The binder covers an exposed strand edge on its target, along with the neighbouring loops and short helices. That target is TsaE, a tRNA threonylcarbamoyladenosine biosynthesis protein from Chrysiogenaceae. The 89-residue minibinder meets it mainly through its first helix and second strand. All structures here are modelled, so every effect on binding is a prediction, not a measurement.

Target: MTTEIKVTTSSEDDTFSLGETIASRIPGPIIIGLKGQLGAGKTTLVKGIARGLGIDPDTVTSPTYSIAQHYEASPHSLCHCDLYRLHSEDDFYHSGIDEMLEDAIAVVEWPEMLPAAITTSSAYGEITLSAISEHERLVSLRLPFWAEGQELPAGE

Starting binder: MSIIEFDIKFSEDANIAEVLEKILEFIKKIFEESGNEPRLFFKLRTKDRSITLRLIGLKPENRKKLEEFLEELKKKGEIKEIKISEKKQ

Structure prediction before any mutation:
């Protein structure tokens, strides 16, 4: 059972730092569904995750016109993808995305297109970003590697 | 259904993020202007200063445009190698 943890960020830098913290706690390959409206801070969070994995965040781009972006890193690569342009579950399996998600830390926008076998796996989590105000975001974390009551580094 | 891969090596003095953005913006323009919506995947290997672009369903006329754009980047010294592989399915 994965407990929901809610975090409020007060700036773009805070959202970026939260991404770095998430990355530091990921023990291995996982698929993380990422939800939020345009402008809610999804790309900023993914840039933070990339930084925490040793990837230059400036190379991390929106996946609007690329279905999947793979960033090689050690010990785990980052795969950032957006399933919005897929039309069916068959598209998922015939696109080669399943291969790119294997053995990676995968952040998947529009996770509603993921097969149920993936979203019911013990190696699946979800993050949702919502704008509270111009600079504040509510970030909901359902991550199997993050237990309720664990200290958040940025919240000292 | 065709699978085209472009294996690209960035010049040692090029800014990878800037060159990558140029390539992706060009691809975006092709898709918007032509209505061709291939599936694009890429793998970036910053340690090797390389990227593989994989496009599934790219029409020949758009492949030619992309090849010409990449050659212009090579002439400008932003990329140093381009290798193209094709698989037909």

Swaps are always in the binder. Each mutant is made from, and compared with, the best design so far, initially the starting binder.

## Mutant 1

Ile16 grazes target Thr59, Ala17 touches target Asp58 and Thr59, Leu24 meets target Thr61, and Leu40 contacts target Ser66 and Ile67. Which way does affinity move with isoleucine 16 to methionine, alanine 17 to leucine, leucine 24 to tyrosine and leucine 40 to phenylalanine?

Prediction: Downward. The binder shifts; Tyr24 reaches target Tyr65, while the other three lose contact. The added bulk may fit poorly.

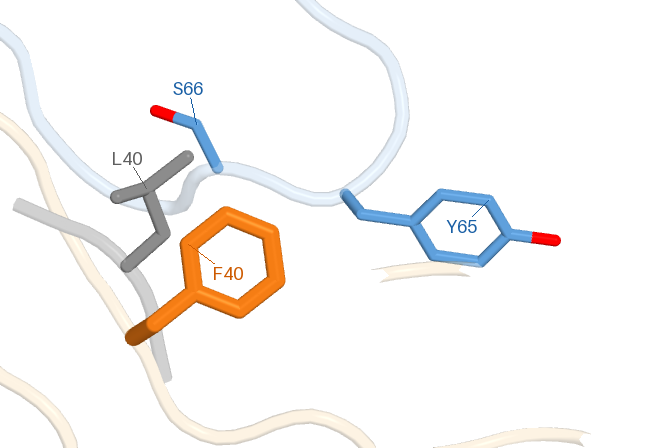
Leucine 40 to phenylalanine (old side chain gray, new orange), near target Tyr65 and Ser66 (blue). Here and below, any dashes link polar atoms that lie close in one sampled model; some don't hold up in repeat predictions, and the text doesn't count them.

## Mutant 2

Leu24 and Lys28 touch target Thr61 and Tyr65 respectively. On the strand, Arg39 salt-bridges target Asp91, and Phe41 lies against target Ile67, Ile97 and Met100. Would leucine 24 to glutamate, lysine 28 to glutamate, arginine 39 to tyrosine and phenylalanine 41 to arginine strengthen the grip?

Prediction: Yes, binding strengthens, and all four carry forward. Glu24 hydrogen-bonds to target Thr61 and Gln69, and Arg41 to the target backbone at Ser95 and Gly96. Tyr39 trades the salt bridge for packing against target Leu86. The new hydrogen bonds may outweigh that loss.

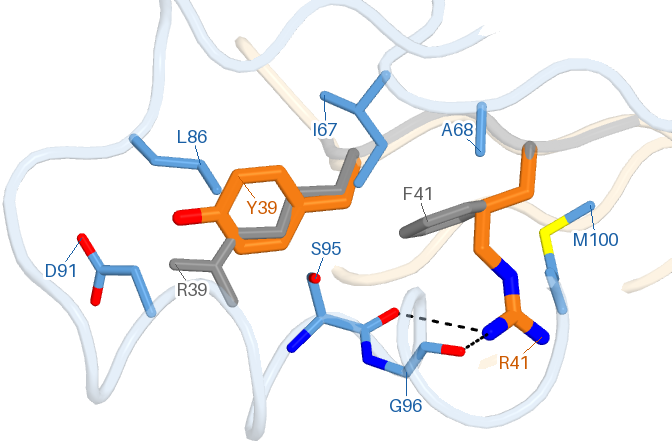
Phenylalanine 41 to arginine and arginine 39 to tyrosine, near target Leu86, Asp91 and Ser95.

## Mutant 3

On the helix, Ala17 rests against target Asp58 and Thr59, and Leu20 brushes the latter. How is binding affected by alanine 17 to glutamine and leucine 20 to phenylalanine?

Prediction: Very negatively. No reliable bound arrangement emerges, so crowding is only a guess.

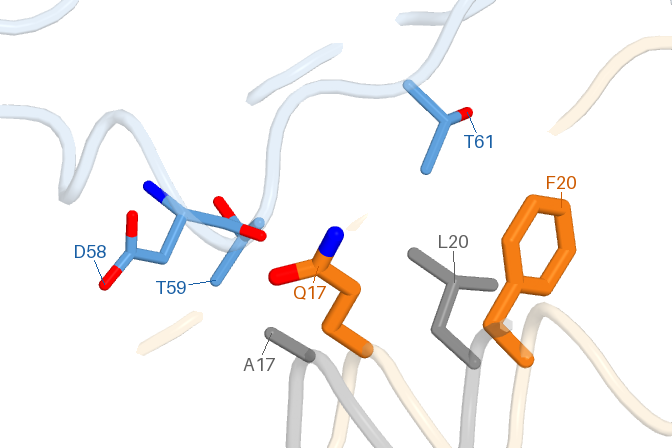
Alanine 17 to glutamine and leucine 20 to phenylalanine, near target Asp58 and Thr59.

## Mutant 4

Along the strand, Leu40 touches target Ser66, Lys43 meets target His70, and Phe42 and Leu44 share target Tyr71. Is binding impaired by leucine 40 to tyrosine, phenylalanine 42 to serine, lysine 43 to serine and leucine 44 to asparagine?

Prediction: Yes, severely. Backbone pairing survives, but Ser42 loses its side-chain packing and Asn44 loses target Thr59. Pairing alone seems insufficient.

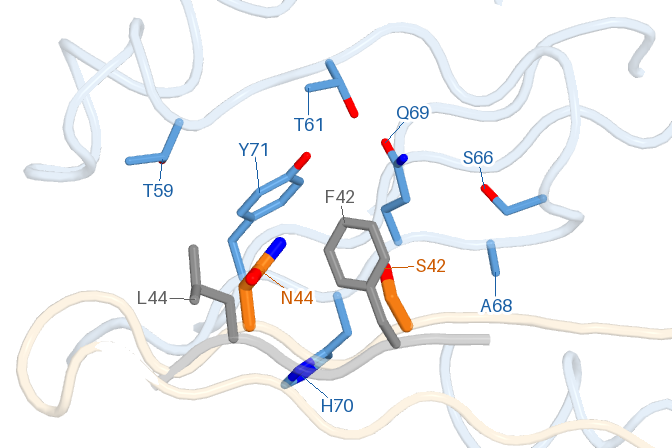
Phenylalanine 42 to serine and leucine 44 to asparagine, near target Thr59 and Tyr71.

## Mutant 5

Leu20 grazes target Thr59; its helix neighbour Glu21 has no lasting target contact. Plainly, do leucine 20 to lysine and glutamate 21 to arginine help or harm binding?

Prediction: They help, and both are kept. Lys20 hydrogen-bonds to target Thr61, Gln69 and the Thr59 backbone. Its amine likely suits this polar patch, although Arg41 loses its hydrogen bonds. Arg21 finds no steady partner.

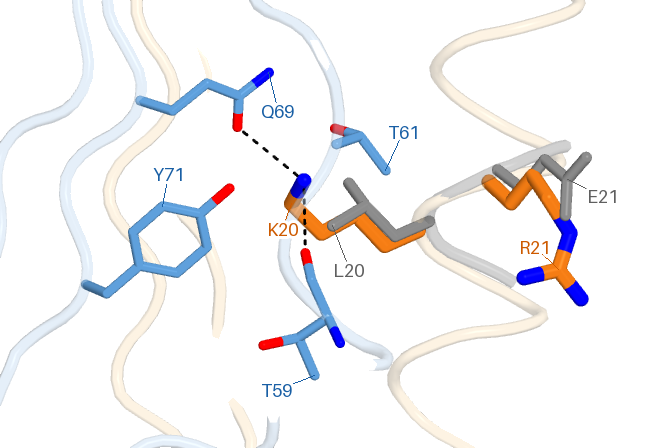
Leucine 20 to lysine and glutamate 21 to arginine, near target Thr59, Thr61 and Gln69.

## Mutant 6

In a loop, Asn36 is free and Pro38's backbone bonds to target Arg85. Phe42 touches target Ser66 and Gln69; Lys43 meets target His70. Up, down or flat: binding after asparagine 36 to aspartate, proline 38 to alanine, phenylalanine 42 to isoleucine and lysine 43 to phenylalanine?

Prediction: Up, and all four stay. Ala38 and Ile42 preserve the old contacts, Phe43 adds target Met100, and Arg41 regains its hydrogen bonds. Extra nonpolar packing may contribute.

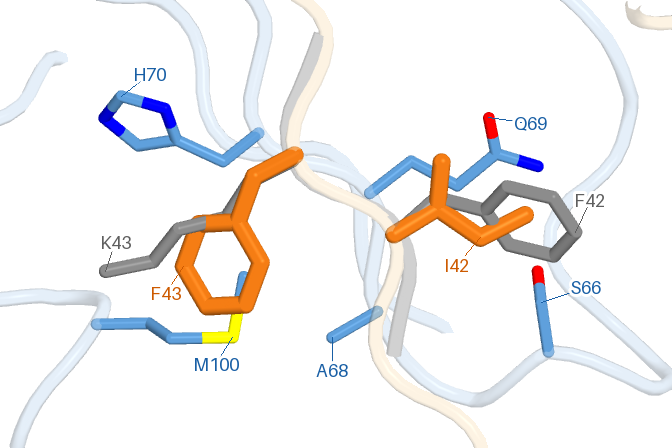
Phenylalanine 42 to isoleucine and lysine 43 to phenylalanine, near target His70 and Met100.

## Mutant 7

Loop residue Asp48 sits near the similarly charged target Glu72; Lys88 is off the interface. Where does affinity go with aspartate 48 to lysine and lysine 88 to asparagine?

Prediction: It stays about level, so neither is kept. Lys48 forms a salt bridge with target Glu72, perhaps too exposed to water to matter.

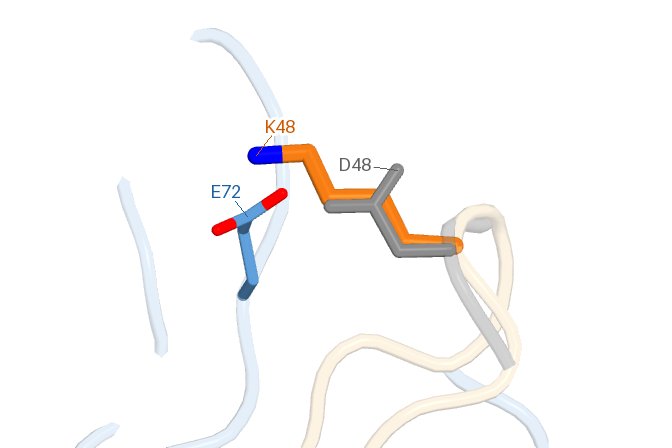
Aspartate 48 to lysine, near target Glu72.

## Mutant 8

Glu28 and Glu32 contact target Tyr65, Ile42 touches target Ser66 and Gln69, and Leu44 spans target Thr59 and Tyr71. Would glutamate 28 to histidine, glutamate 32 to phenylalanine, isoleucine 42 to methionine and leucine 44 to alanine tighten the grip?

Prediction: No, it weakens greatly. Phe32 loses the hydrogen bond to target Tyr65, Met42 loses target Ser66, and Ala44 falls short of target Thr59. These losses probably add up.

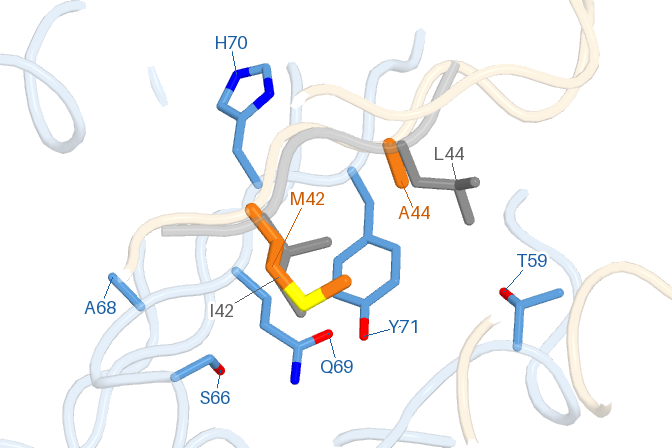
Isoleucine 42 to methionine and leucine 44 to alanine, near target Thr59 and Ser66.

## Mutant 9

Asp48 still faces target Glu72, while Ile84 lies outside the interface. How does binding respond to aspartate 48 to lysine and isoleucine 84 to valine?

Prediction: Hardly at all, and neither is kept. The salt bridge forms again without evident benefit.

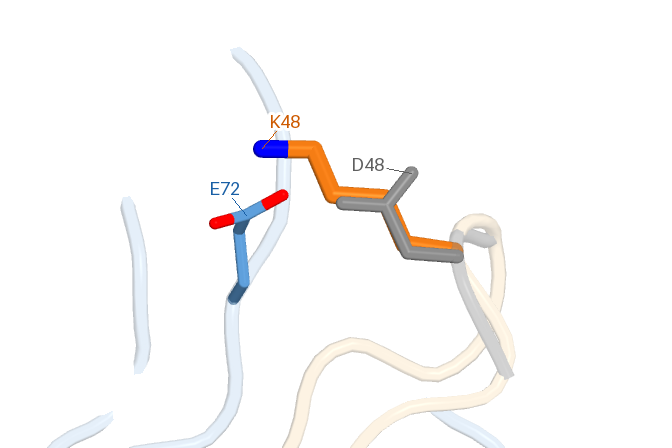
Aspartate 48 to lysine, beside target Glu72.

## Mutant 10

Leu40, Phe43, Leu44 and Arg45 lie against target Ser66, His70, Tyr71 and Glu72 respectively. Is binding impaired by leucine 40 to valine, phenylalanine 43 to isoleucine, leucine 44 to isoleucine and arginine 45 to tyrosine?

Prediction: Yes, impaired. The strand slides, with Ile44 taking Ile42's former partners, and Lys20 loses its bond to target Thr61. The altered register likely fits less well.

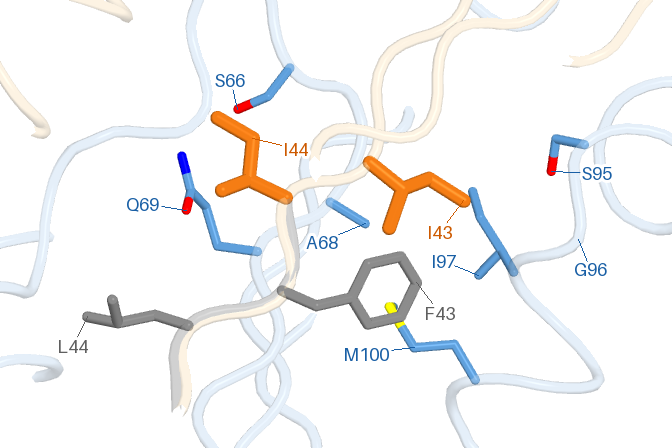
Leucine 44 to isoleucine and phenylalanine 43 to isoleucine, near target Ala68 and Gln69, with the old binder overlaid on the new pose.

## Mutant 11

Arg41 bonds to the target backbone at Ser95 and Gly96; Ile51, on the third strand, has no steady target contact. Do arginine 41 to phenylalanine and isoleucine 51 to threonine help or harm binding?

Prediction: They harm it greatly. The binder shifts, Phe41 moves to target Tyr65 and Ser66, and Ala17 loses contact. The starting binder accommodates Phe41, so Thr51 may share responsibility, perhaps by unsettling the fold.

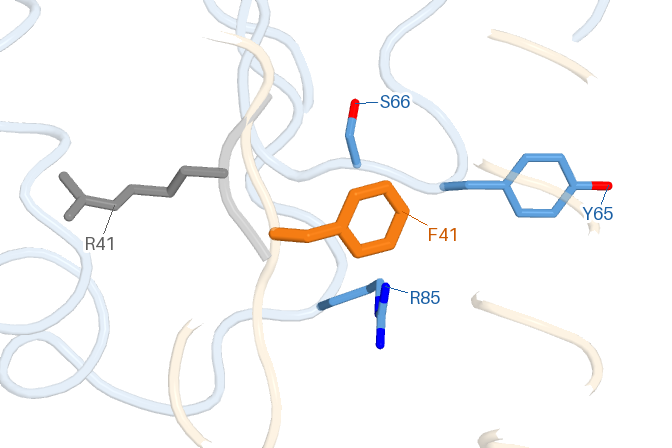
Arginine 41 to phenylalanine, near target Tyr65 and Ser66, with the old binder overlaid on the new pose.

## Mutant 12

Phe31, Ala38, Leu40 and Phe43 contact target Tyr65, Arg85, Ser66 and His70 respectively. Up, down or flat: binding after phenylalanine 31 to isoleucine, alanine 38 to aspartate, leucine 40 to histidine and phenylalanine 43 to tyrosine?

Prediction: Sharply down. The binder moves, Asp38 and His40 disengage, and Tyr43 exchanges target His70 for Gly96. The more polar replacements may seat poorly.

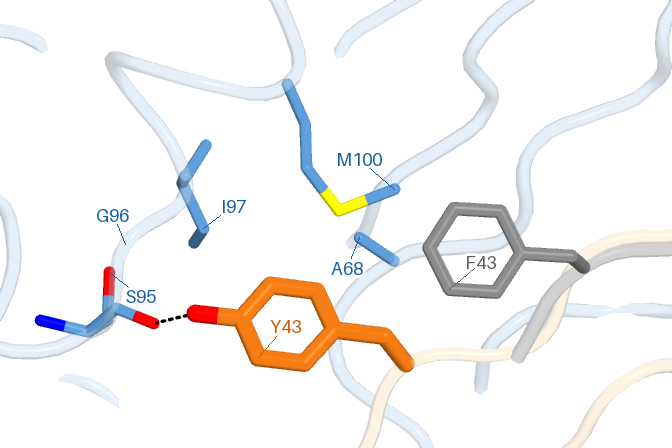
Phenylalanine 43 to tyrosine, near target Gly96 and Met100, with the old binder overlaid on the new pose.

## Mutant 13

Tyr39 touches target Ile67, Leu86 and Ser95, and Arg41 bonds to the target backbone; Ile30 and Glu86 lack target partners. Which way does affinity move with isoleucine 30 to leucine, tyrosine 39 to leucine, arginine 41 to leucine and glutamate 86 to isoleucine?

Prediction: Essentially nowhere; none is kept. Leu39 retains target Ile67 and Leu86, and Leu41 meets target Ile67 and Met100. Nonpolar packing may offset the lost hydrogen bonds.

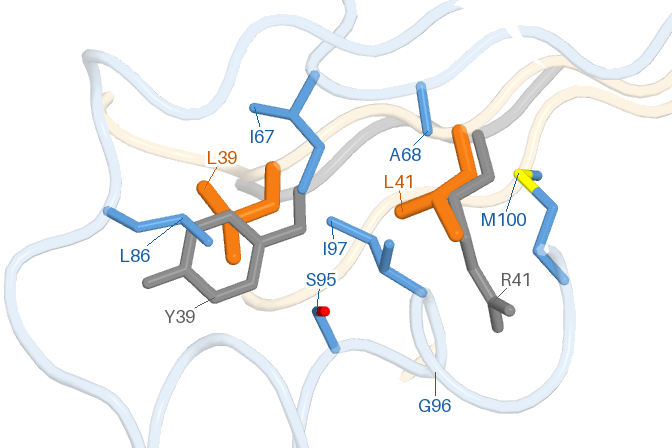
Arginine 41 to leucine and tyrosine 39 to leucine, near target Ile67, Leu86 and Met100.

## Mutant 14

Ala38, Leu44 and Arg45 contact target Arg85, Tyr71 and Glu72 respectively; terminal Gln89 is free. Would alanine 38 to valine, leucine 44 to phenylalanine, arginine 45 to glutamine and glutamine 89 to histidine strengthen the grip?

Prediction: No, it becomes much weaker. Gln45 only brushes target Glu72, and Glu37 loses its backbone bond to target Arg85. Val38 and Phe44 keep the old contacts, leaving the size of the drop poorly explained.

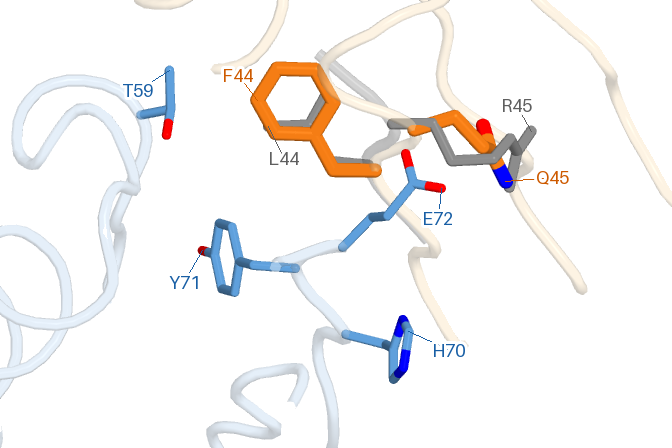
Leucine 44 to phenylalanine and arginine 45 to glutamine, near target Tyr71 and Glu72.

## Mutant 15

Lys20 bonds to target Thr59, Thr61 and Gln69, Arg21 grazes target Asp58, and Ile42 and Leu44 pair with the target strand. How is binding affected by lysine 20 to tryptophan, arginine 21 to threonine, isoleucine 42 to tyrosine and leucine 44 to serine?

Prediction: Very negatively. The binder cannot be placed with confidence. Losing the lysine's bonds and the leucine's packing is a plausible cause.

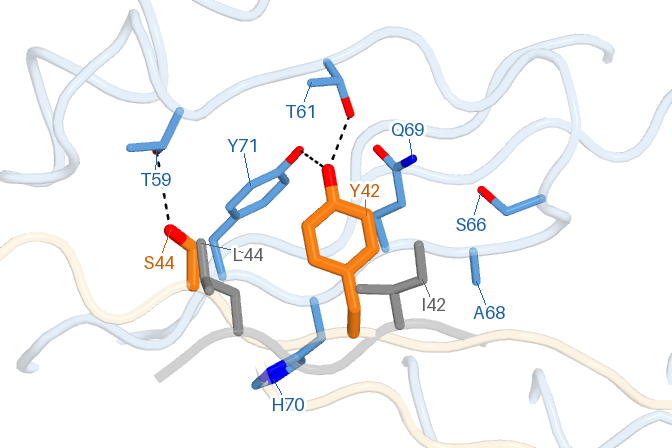
Isoleucine 42 to tyrosine and leucine 44 to serine, near target Gln69 and Tyr71.

## What the target wants

The best design overall is mutant 6, which includes the swaps of mutants 2 and 5. It is predicted to bind far better than the start, with a confidently modelled interface.

Final binder: MSIIEFDIKFSEDANIAEVKRKIEEFIEKIFEESGDEAYLRIFLRTKDRSITLRLIGLKPENRKKLEEFLEELKKKGEIKEIKISEKKQ

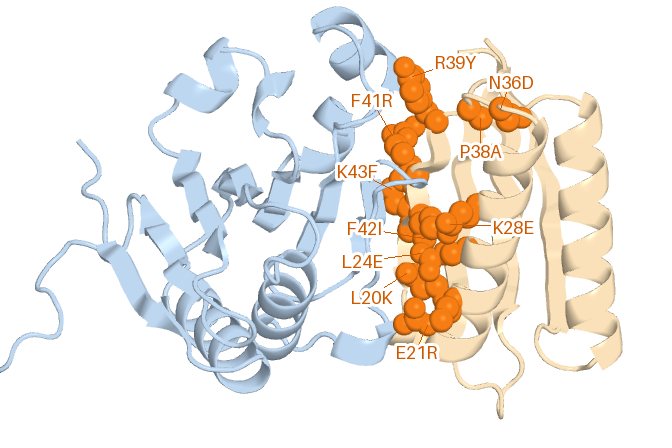
The final complex, with the target pale blue, the binder pale orange and changed side chains as orange spheres.

The predictions favor a binder strand paired with target Ala68, His70 and Glu72 and carrying sizeable nonpolar side chains: Leu40, Ile42, Phe43 and Leu44. Binder positions 39 and 41 accept either tyrosine and arginine or two leucines.

On the binder helix, they favor a small Ala17, hydrogen-bonding Lys20 and Glu24 facing target Thr61 and Gln69, and Phe31 and Glu32 against target Tyr65.

They argue against aromatic bulk at binder position 20, small polar residues along the strand, and replacing Leu40 or Leu44, although these swaps all come in groups, so no single effect is isolated. A salt bridge from binder position 48 offers no clear predicted gain.